Designing a minibinder for a bacterial nuclear transport factor 2 family protein

The target is a bacterial protein of the nuclear transport factor 2 family. Its site is a largely hydrophobic patch of helices and loops with a polar rim.

Target sequence: MILRDWVNSLFAAIDRQDAAAFAAFLAEDARFAFGNLPAVAGRDAIREFVAGFFASIRAVSHSVPDAWQSGDALTCRGEVTYTRHDGSTLTVPFANVLLMAGDRVRDYRIYADTSALYAAQ

Starting binder, 72 residues in two helices: NYDNLSLFQTYSEWFYARQELKERRRRLAEARETGALSEQSAEDAARIPELIVEIRALRRVYRRQRREAAAQ

Here is the predicted structure of the unmutated complex.
């Protein structure tokens, strides 16, 4: 599989706010960590959590210029732009470290400071 | 007082409270079935009704905030 195509597919699911399509990238027993929030365990719980995050914003858009894989670790970085329900935006840098189990993600870690997302509301 | 939270903060509090309730219920039920009651079992039993009250309050605030966001 071409790494760029896989990454593009992942972020396309996220950017269309499709929690079910996002969850399909995960192992059944995956763990998910969004910034400093406690980890969420299990594909179904992660899908629910992520759906709630999508509902809290109007839109999300990723620019992911850099991605690489070393063994089971897939890392990508770029910028994410959130559109709040009032139409205002926040753009922050992000990095993901994804630990793979076959073609699924078993550990999905998001490194981003989204504290300003709430401060502007 | 949950009224100071953003929509996502309210959602997060509600989500994690439900995950905690699920885990405490699972753990307590297992201890009762196996007869392996402990100090943890007492803490779980005491915390469960508090979590239920908290979850109800959070859900009410979250649903209101969702309606307000949809009106924007």
């Amino acid at each position: 599989m071409i790494l760029r195509d896989w990454v593009n597919s992942l972020f396309a699911a996220i950017d269309r706010q499709d929690a079910a399509a996002f969850a399909a990238f995960l192992a059944e027993d995956a763990r998910f960590a969004f910034g400093n929030l406690p980890a969420v365990a299990g594909r179904d719980a992660i899908r629910e959590f992520v759906a709630g995050f999508f509902a809290s914003i109007r839109a999300v858009s990723h620019s992911v210029p850099d991605a690489w894989q070393s063994g089971d670790a897939l890392t990508c970085r770029g910028e994410v732009t959130y559109t709040r329900h009032d139409g205002s935006t926040l753009t922050v840098p992000f990095a993901n470290v994804l630990l793979m189990a076959g073609d699924r993600v078993r550990d999905y870690r998001i490194y981003a400071d989204t504290s300003a997302l709430y401060a502007a509301q | 007082n949950y009224d100071n939270l953003s929509l996502f903060q309210t959602y997060s509090e509600w989500f994690y409270a439900r995950q905690e309730l699920k885990e405490r219920r699972r753990r307590l039920a297992e201890a009762r079935e196996t007869g392996a009651l402990s100090e943890q079992s007492a803490e779980d039993a005491a915390r469960i009704p508090e979590l239920i009250v908290e979850i109800r309050a959070l859900r009410r605030v979250y649903r209101r905030q969702r309606r307000e966001a949809a009106a924007q």

The binder's first helix, which holds every substituted position unless noted, lies across target Phe49 and Phe53, flanked by Pro38, Glu48 and Tyr118. Substitutions are always in the binder, and the residues they touch are the target's. All structures and outcomes here are computational predictions about the interface, not measurements. Each candidate is built from and compared with the running best, initially the starting design.

1. What do F8H, Y11E and Y16F do? Binder Phe8 nestles among target aromatics, including Phe49, Phe53 and Tyr118, while Tyr11 and Tyr16 hydrogen-bond to the backbones of Glu48 and Pro38, respectively. Result: a large predicted loss. No reliable pose emerges, plausibly because polar groups enter a greasy patch and both tyrosine hydroxyls disappear.

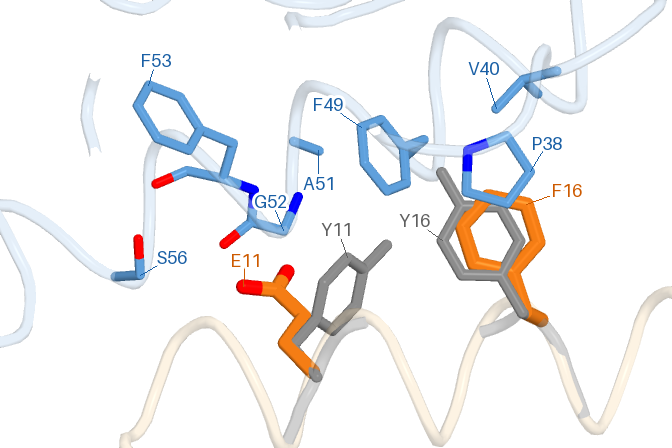
Y16F and Y11E overlaid on the earlier pose near target Pro38 and Phe49, with old side chains gray, new ones orange and target residues blue. Each close-up shows one of several predicted models, with close polar atoms joined by dashes; the discussion ignores those that don't recur across predictions.

2. How about Y11Q and Y16L, replacing two rings that rest on target Phe49? Result: the candidate ranks far worse. Its placement is uncertain, suggesting that one or both tyrosines help seat the helix.

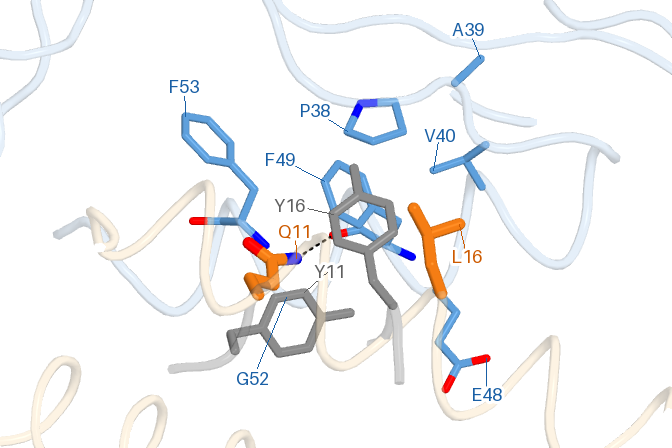
Y11Q and Y16L near target Pro38, Glu48 and Phe49.

3. What follows from F8M, Y11K and Q72H? Both old rings touch target Phe49, and the binder's terminal Gln72 grazes Arg58, His85 and Asp86. Result: this is predicted to be very damaging. No clear pose forms, perhaps because flexible chains replace the rings poorly.

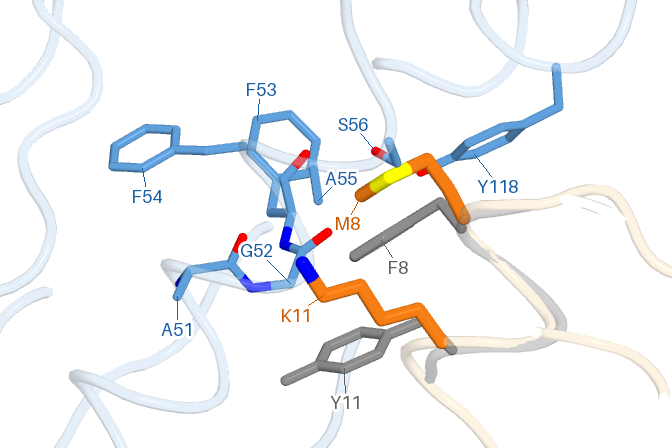
F8M and Y11K overlaid on the earlier pose near target Phe53 and Tyr118.

4. What about F15H and A69N? Binder Phe15 covers target Val40, Ala45, Glu48 and Phe49, and Ala69, in the second helix, meets His85. Result: the pair is computed to be strongly unfavorable. The binder cannot be placed reliably; histidine may be too polar for that patch.

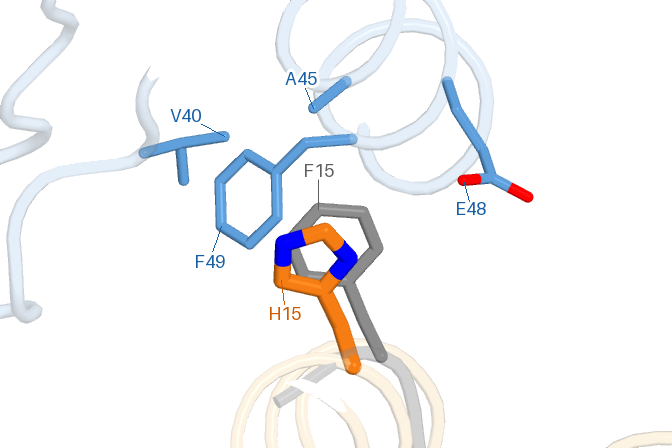
F15H beside target Val40, Ala45, Glu48 and Phe49.

5. How do F8L, Y11W and S12I fare? Binder Phe8 sits in the aromatic cluster, Tyr11 lies over Phe49 and Gly52, and Ser12 only brushes Leu37 and Phe49. Result: a predicted gain, and the new running best. Leu8 contacts target Phe53, Ser56, Leu117 and Tyr118. Trp11 covers Glu48, Phe49 and Gly52 and hydrogen-bonds to the Phe49 backbone, while Ile12 reaches Leu37 and Tyr118. The added hydrophobic surface at 11 and 12 may outweigh lost contacts, including binder Ser6 with Tyr118 and Phe15 with Ala45.

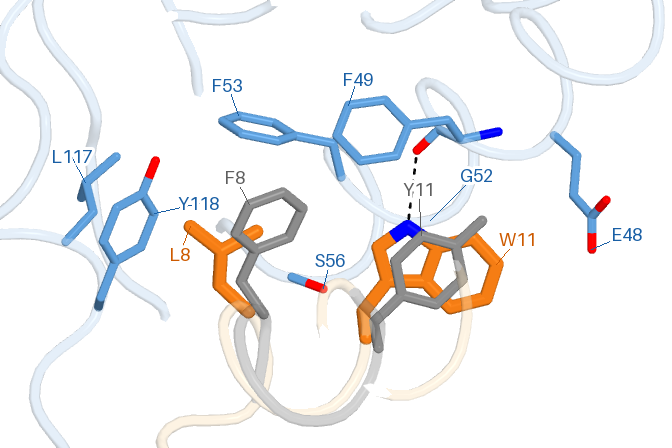
F8L and Y11W against target Phe49, Phe53 and Tyr118.

6. What happens with Q9R, E30R and E54L? Binder Gln9 skims target Tyr118, while Glu30 and second-helix Glu54 have no steady partner. Result: the set is predicted to be harmless, ranking about level, and is not kept. Arg9 leans on Tyr118 with no evident net benefit, and the other two remain off the interface.

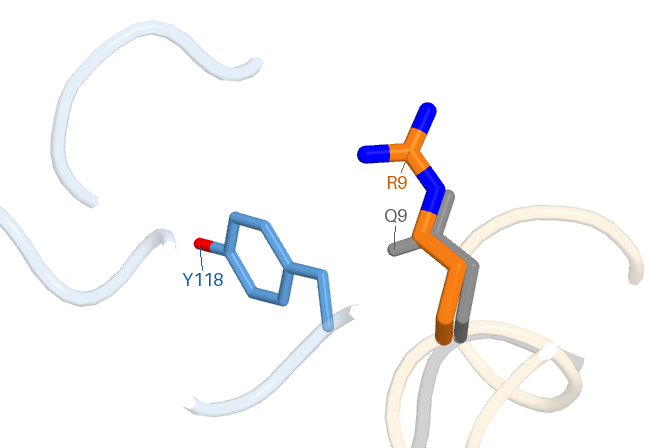
Q9R beside target Tyr118.

7. And L8I, Q9F and W11Y? Binder Leu8 touches the Phe53 and Tyr118 patch, Gln9 skims Tyr118, and Trp11 covers Phe49. Result: the candidate ranks worse. Phe9 meets Tyr118 and Tyr11 makes backbone hydrogen bonds, but Ile8 loses Tyr118 and Tyr11 no longer packs against Glu48. Side-chain shape may matter more here than extra hydrogen bonding.

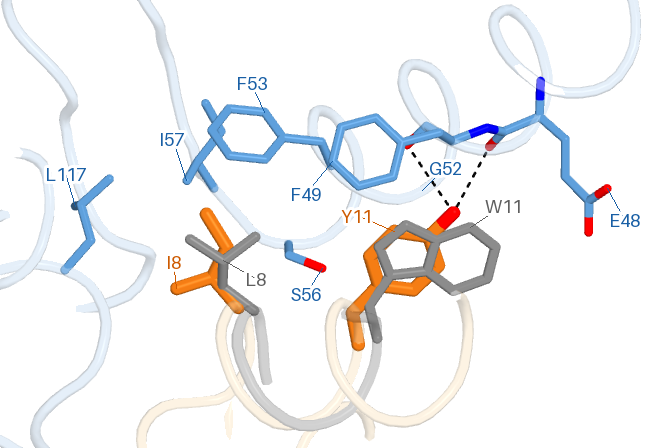
W11Y and L8I near target Phe49, Phe53 and Leu117.

8. What comes of L8F, F15Y and R18Y? Binder Leu8 contacts Phe53, Phe15 covers Val40 and Phe49, and Arg18 forms a salt bridge with Glu48. Result: a large predicted loss, without a dependable pose. The starting design accommodates Phe8, so suspicion falls more on the added hydroxyl at 15 or the missing salt bridge.

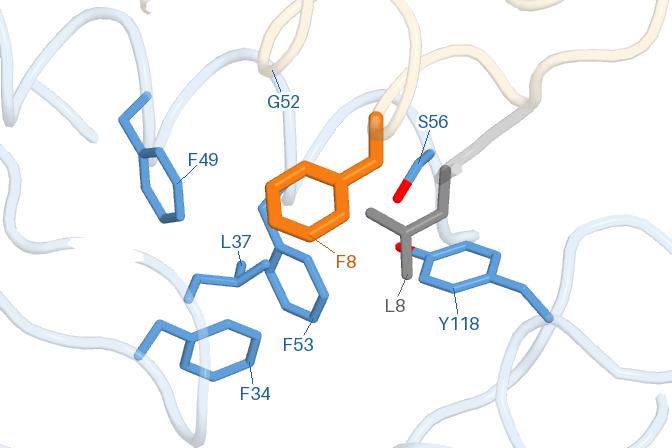
L8F among target Phe34, Phe49, Phe53 and Tyr118.

9. How do N4L, L7F and F15I compare? Binder Asn4, in the opening loop, grazes Ala120, Leu7 rests on Ser56, and Phe15 on Val40 and Phe49. Result: they rank far worse. The pose is unresolved; branched isoleucine may not fill the ring's place, or Phe7 may crowd the target.

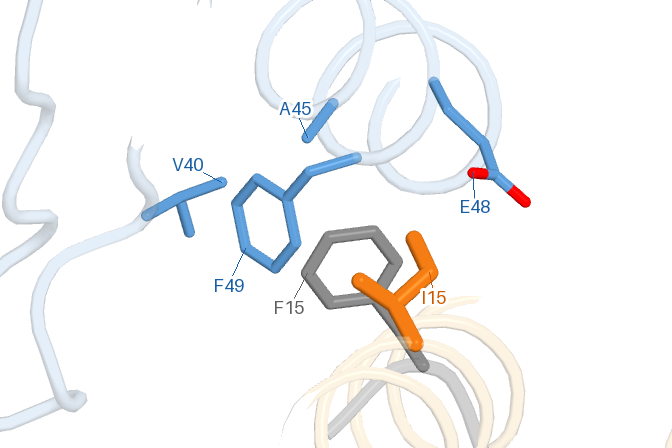
F15I overlaid on the earlier pose near target Val40 and Phe49.

10. What do L5G, Q9R and T10S bring? Binder Leu5 and Gln9 lightly touch Ala120 and Tyr118, respectively, and Thr10 has no steady contact. Result: the trio is computed to be favorable and becomes the running best. Arg9 hydrogen-bonds to the Tyr118 backbone and lies against Tyr118 and Ala120, while binder Asn4 gains Arg84. Since Q9R brings no gain in candidate 6, the smaller neighbors may help it settle, or contribute themselves.

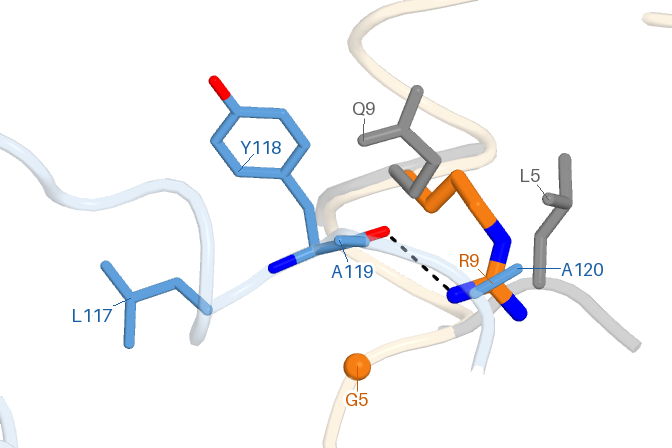
Q9R and L5G near target Leu117, Tyr118 and Ala120.

11. What about R9T, I12R and F15T? Binder Arg9 bonds to Tyr118, Ile12 touches Leu37, and Phe15 covers Phe49. Result: this is predicted to be very harmful. No convincing pose remains, probably reflecting a charge and a small polar group on the hydrophobic face.

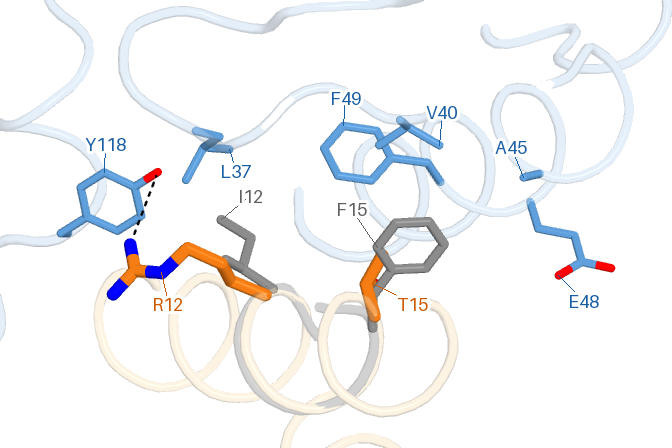
F15T and I12R near target Leu37, Phe49 and Tyr118.

12. What is the effect of Y2E, R9E and R18E? Binder Tyr2, in the opening loop, brushes His85, Arg9 bonds to Tyr118, and Arg18 pairs with Glu48. Result: a predicted loss. The hydrogen bond and salt bridge vanish, and binder Asn4 leaves Arg84, although Ala69 gains His85. Glutamate cannot donate arginine's hydrogen bonds and may repel target Glu48.

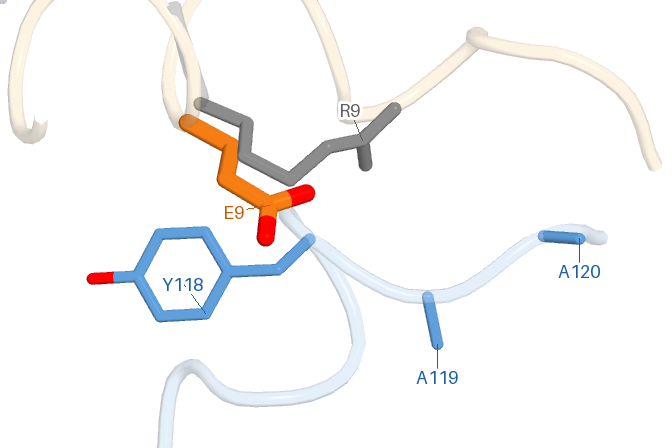
R9E beside target Tyr118, Ala119 and Ala120.

13. Where do L7H, R9W and Y16L lead? Binder Leu7 meets Ser56, Arg9 holds Tyr118, and Tyr16 spans Leu37, Pro38, Val40 and Phe49. Result: the candidate ranks far worse, with no trustworthy pose. As in candidate 2, Leu16 cannot supply tyrosine's bond to the Pro38 backbone, a possible contributor.

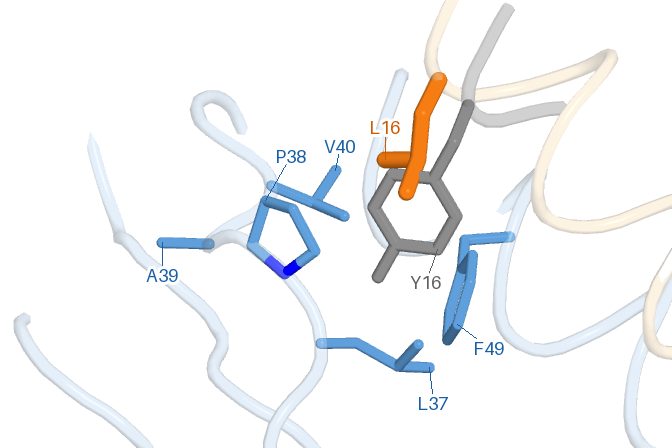
Y16L near target Leu37, Pro38 and Val40.

14. How about L7H, L8I and Y16E? Both leucines touch target Ser56, and Tyr16 lies against the Pro38 loop. Result: these are computed to be highly unfavorable. Placement is again uncertain; a carboxylate likely suits that nonpolar loop poorly, though L7H and L8I also appear in other losses.

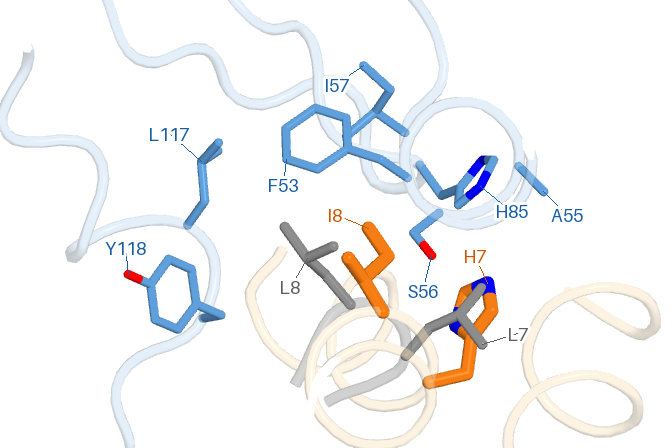
L8I and L7H overlaid on the earlier pose near target Phe53 and Ser56.

15. What happens with Y16K, Q19F and R66L? Binder Tyr16 bonds to Pro38, while Gln19 and second-helix Arg66 just reach Ala45 and Ala55, respectively. Result: a large predicted loss. Phe19 settles on Pro38 and Leu66 on Ala55, but Lys16 merely grazes Leu37, and binder Trp11 loses its backbone hydrogen bond. New peripheral packing apparently cannot replace those central contacts.

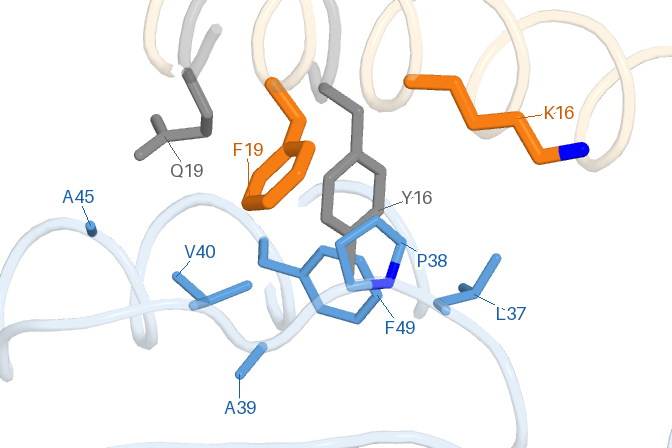
Y16K and Q19F near target Leu37, Pro38 and Ala45.

16. What do I12E, F15K and R18A do? Binder Ile12 and Phe15 cover Leu37 and Val40, respectively, and Arg18 pairs with Glu48. Result: they are predicted to be severely damaging. No credible pose appears, consistent with the cost of burying charges while removing a salt bridge.

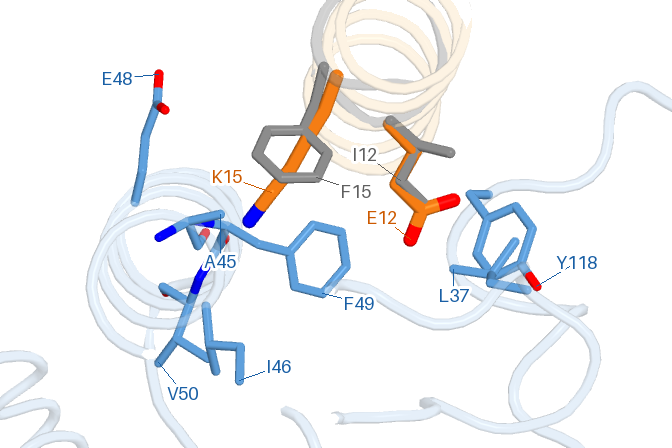
F15K and I12E overlaid on the earlier pose near target Leu37 and Phe49.

17. How do N4I, R9N and W11I fare? Binder Asn4 touches Arg84 and Asp86, while Arg9 and Trp11 bond to the target's backbone. Result: they rank far worse, leaving the pose undetermined. Isoleucine has neither tryptophan's broad face nor its side-chain donor, which may be part of the reason.

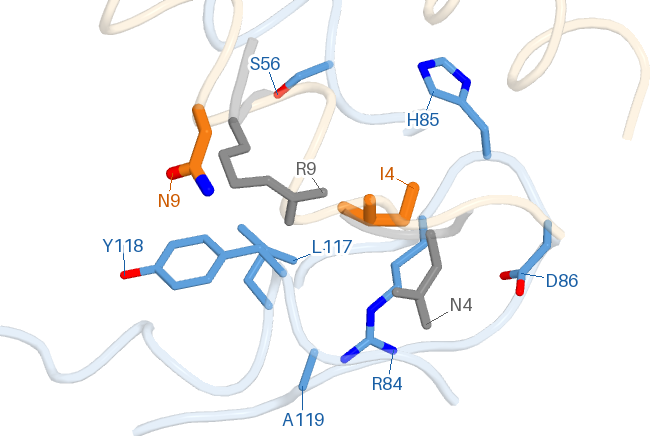
N4I and R9N near target Arg84, Asp86 and Tyr118.

18. What about R25Q and Q65A? Neither binder Arg25 nor second-helix Gln65 steadily contacts the target. Result: the pair is predicted to be helpful and is kept. Both positions stay off the interface, while binder Tyr2 gains Asp86 and Ala69 gains His85. The effect may be indirect; the contacts do not show how it arises.

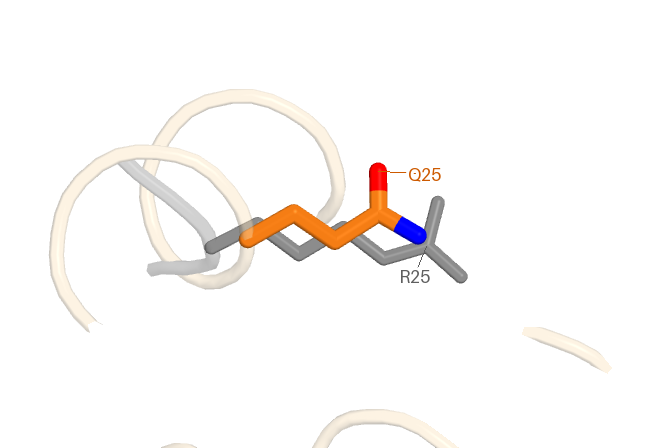
R25Q, with no target residue close enough to draw.

Candidate 18 is the overall best and ranks far better than the start, with a confidently predicted interface. It carries L5G, F8L, Q9R, T10S, Y11W, S12I, R25Q and Q65A.

Final sequence: NYDNGSLLRSWIEWFYARQELKERQRRLAEARETGALSEQSAEDAARIPELIVEIRALRRVYRRARREAAAQ

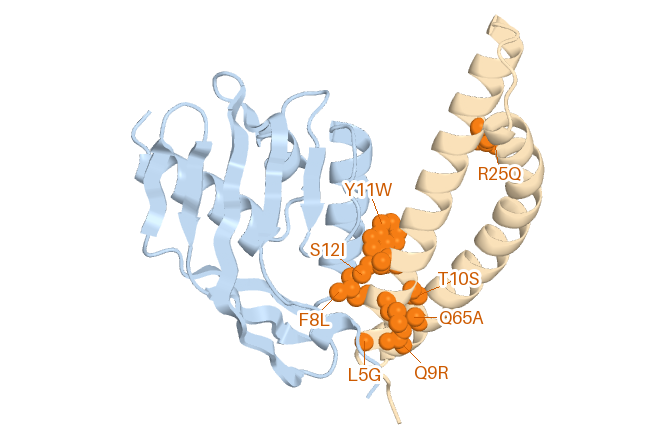
The whole final complex, with the target pale blue, the binder pale orange and side chains that differ from the start as orange spheres.

For this target, the predictions favor a hydrophobic helix face: binder Leu8 and Ile12 against target Tyr118 and its neighbors, and aromatic Trp11, Phe15 and Tyr16 around target Phe49. Binder Trp11 and Tyr16 combine packing with hydrogen bonds to the target's backbone. At the rim, the favored design uses Arg9 to reach the Tyr118 backbone, Arg18 to pair with Glu48, and Asn4 to hydrogen-bond with target Asp86, Ser88 and Gln121, with small residues at binder positions 5 and 10.

The predictions disfavor charged or smaller polar replacements on the hydrophobic face, loss of the rings at 11, 15 and 16, and acids in place of the rim arginines. Because the substitutions come in groups, these preferences are firmer for combinations than for any single residue.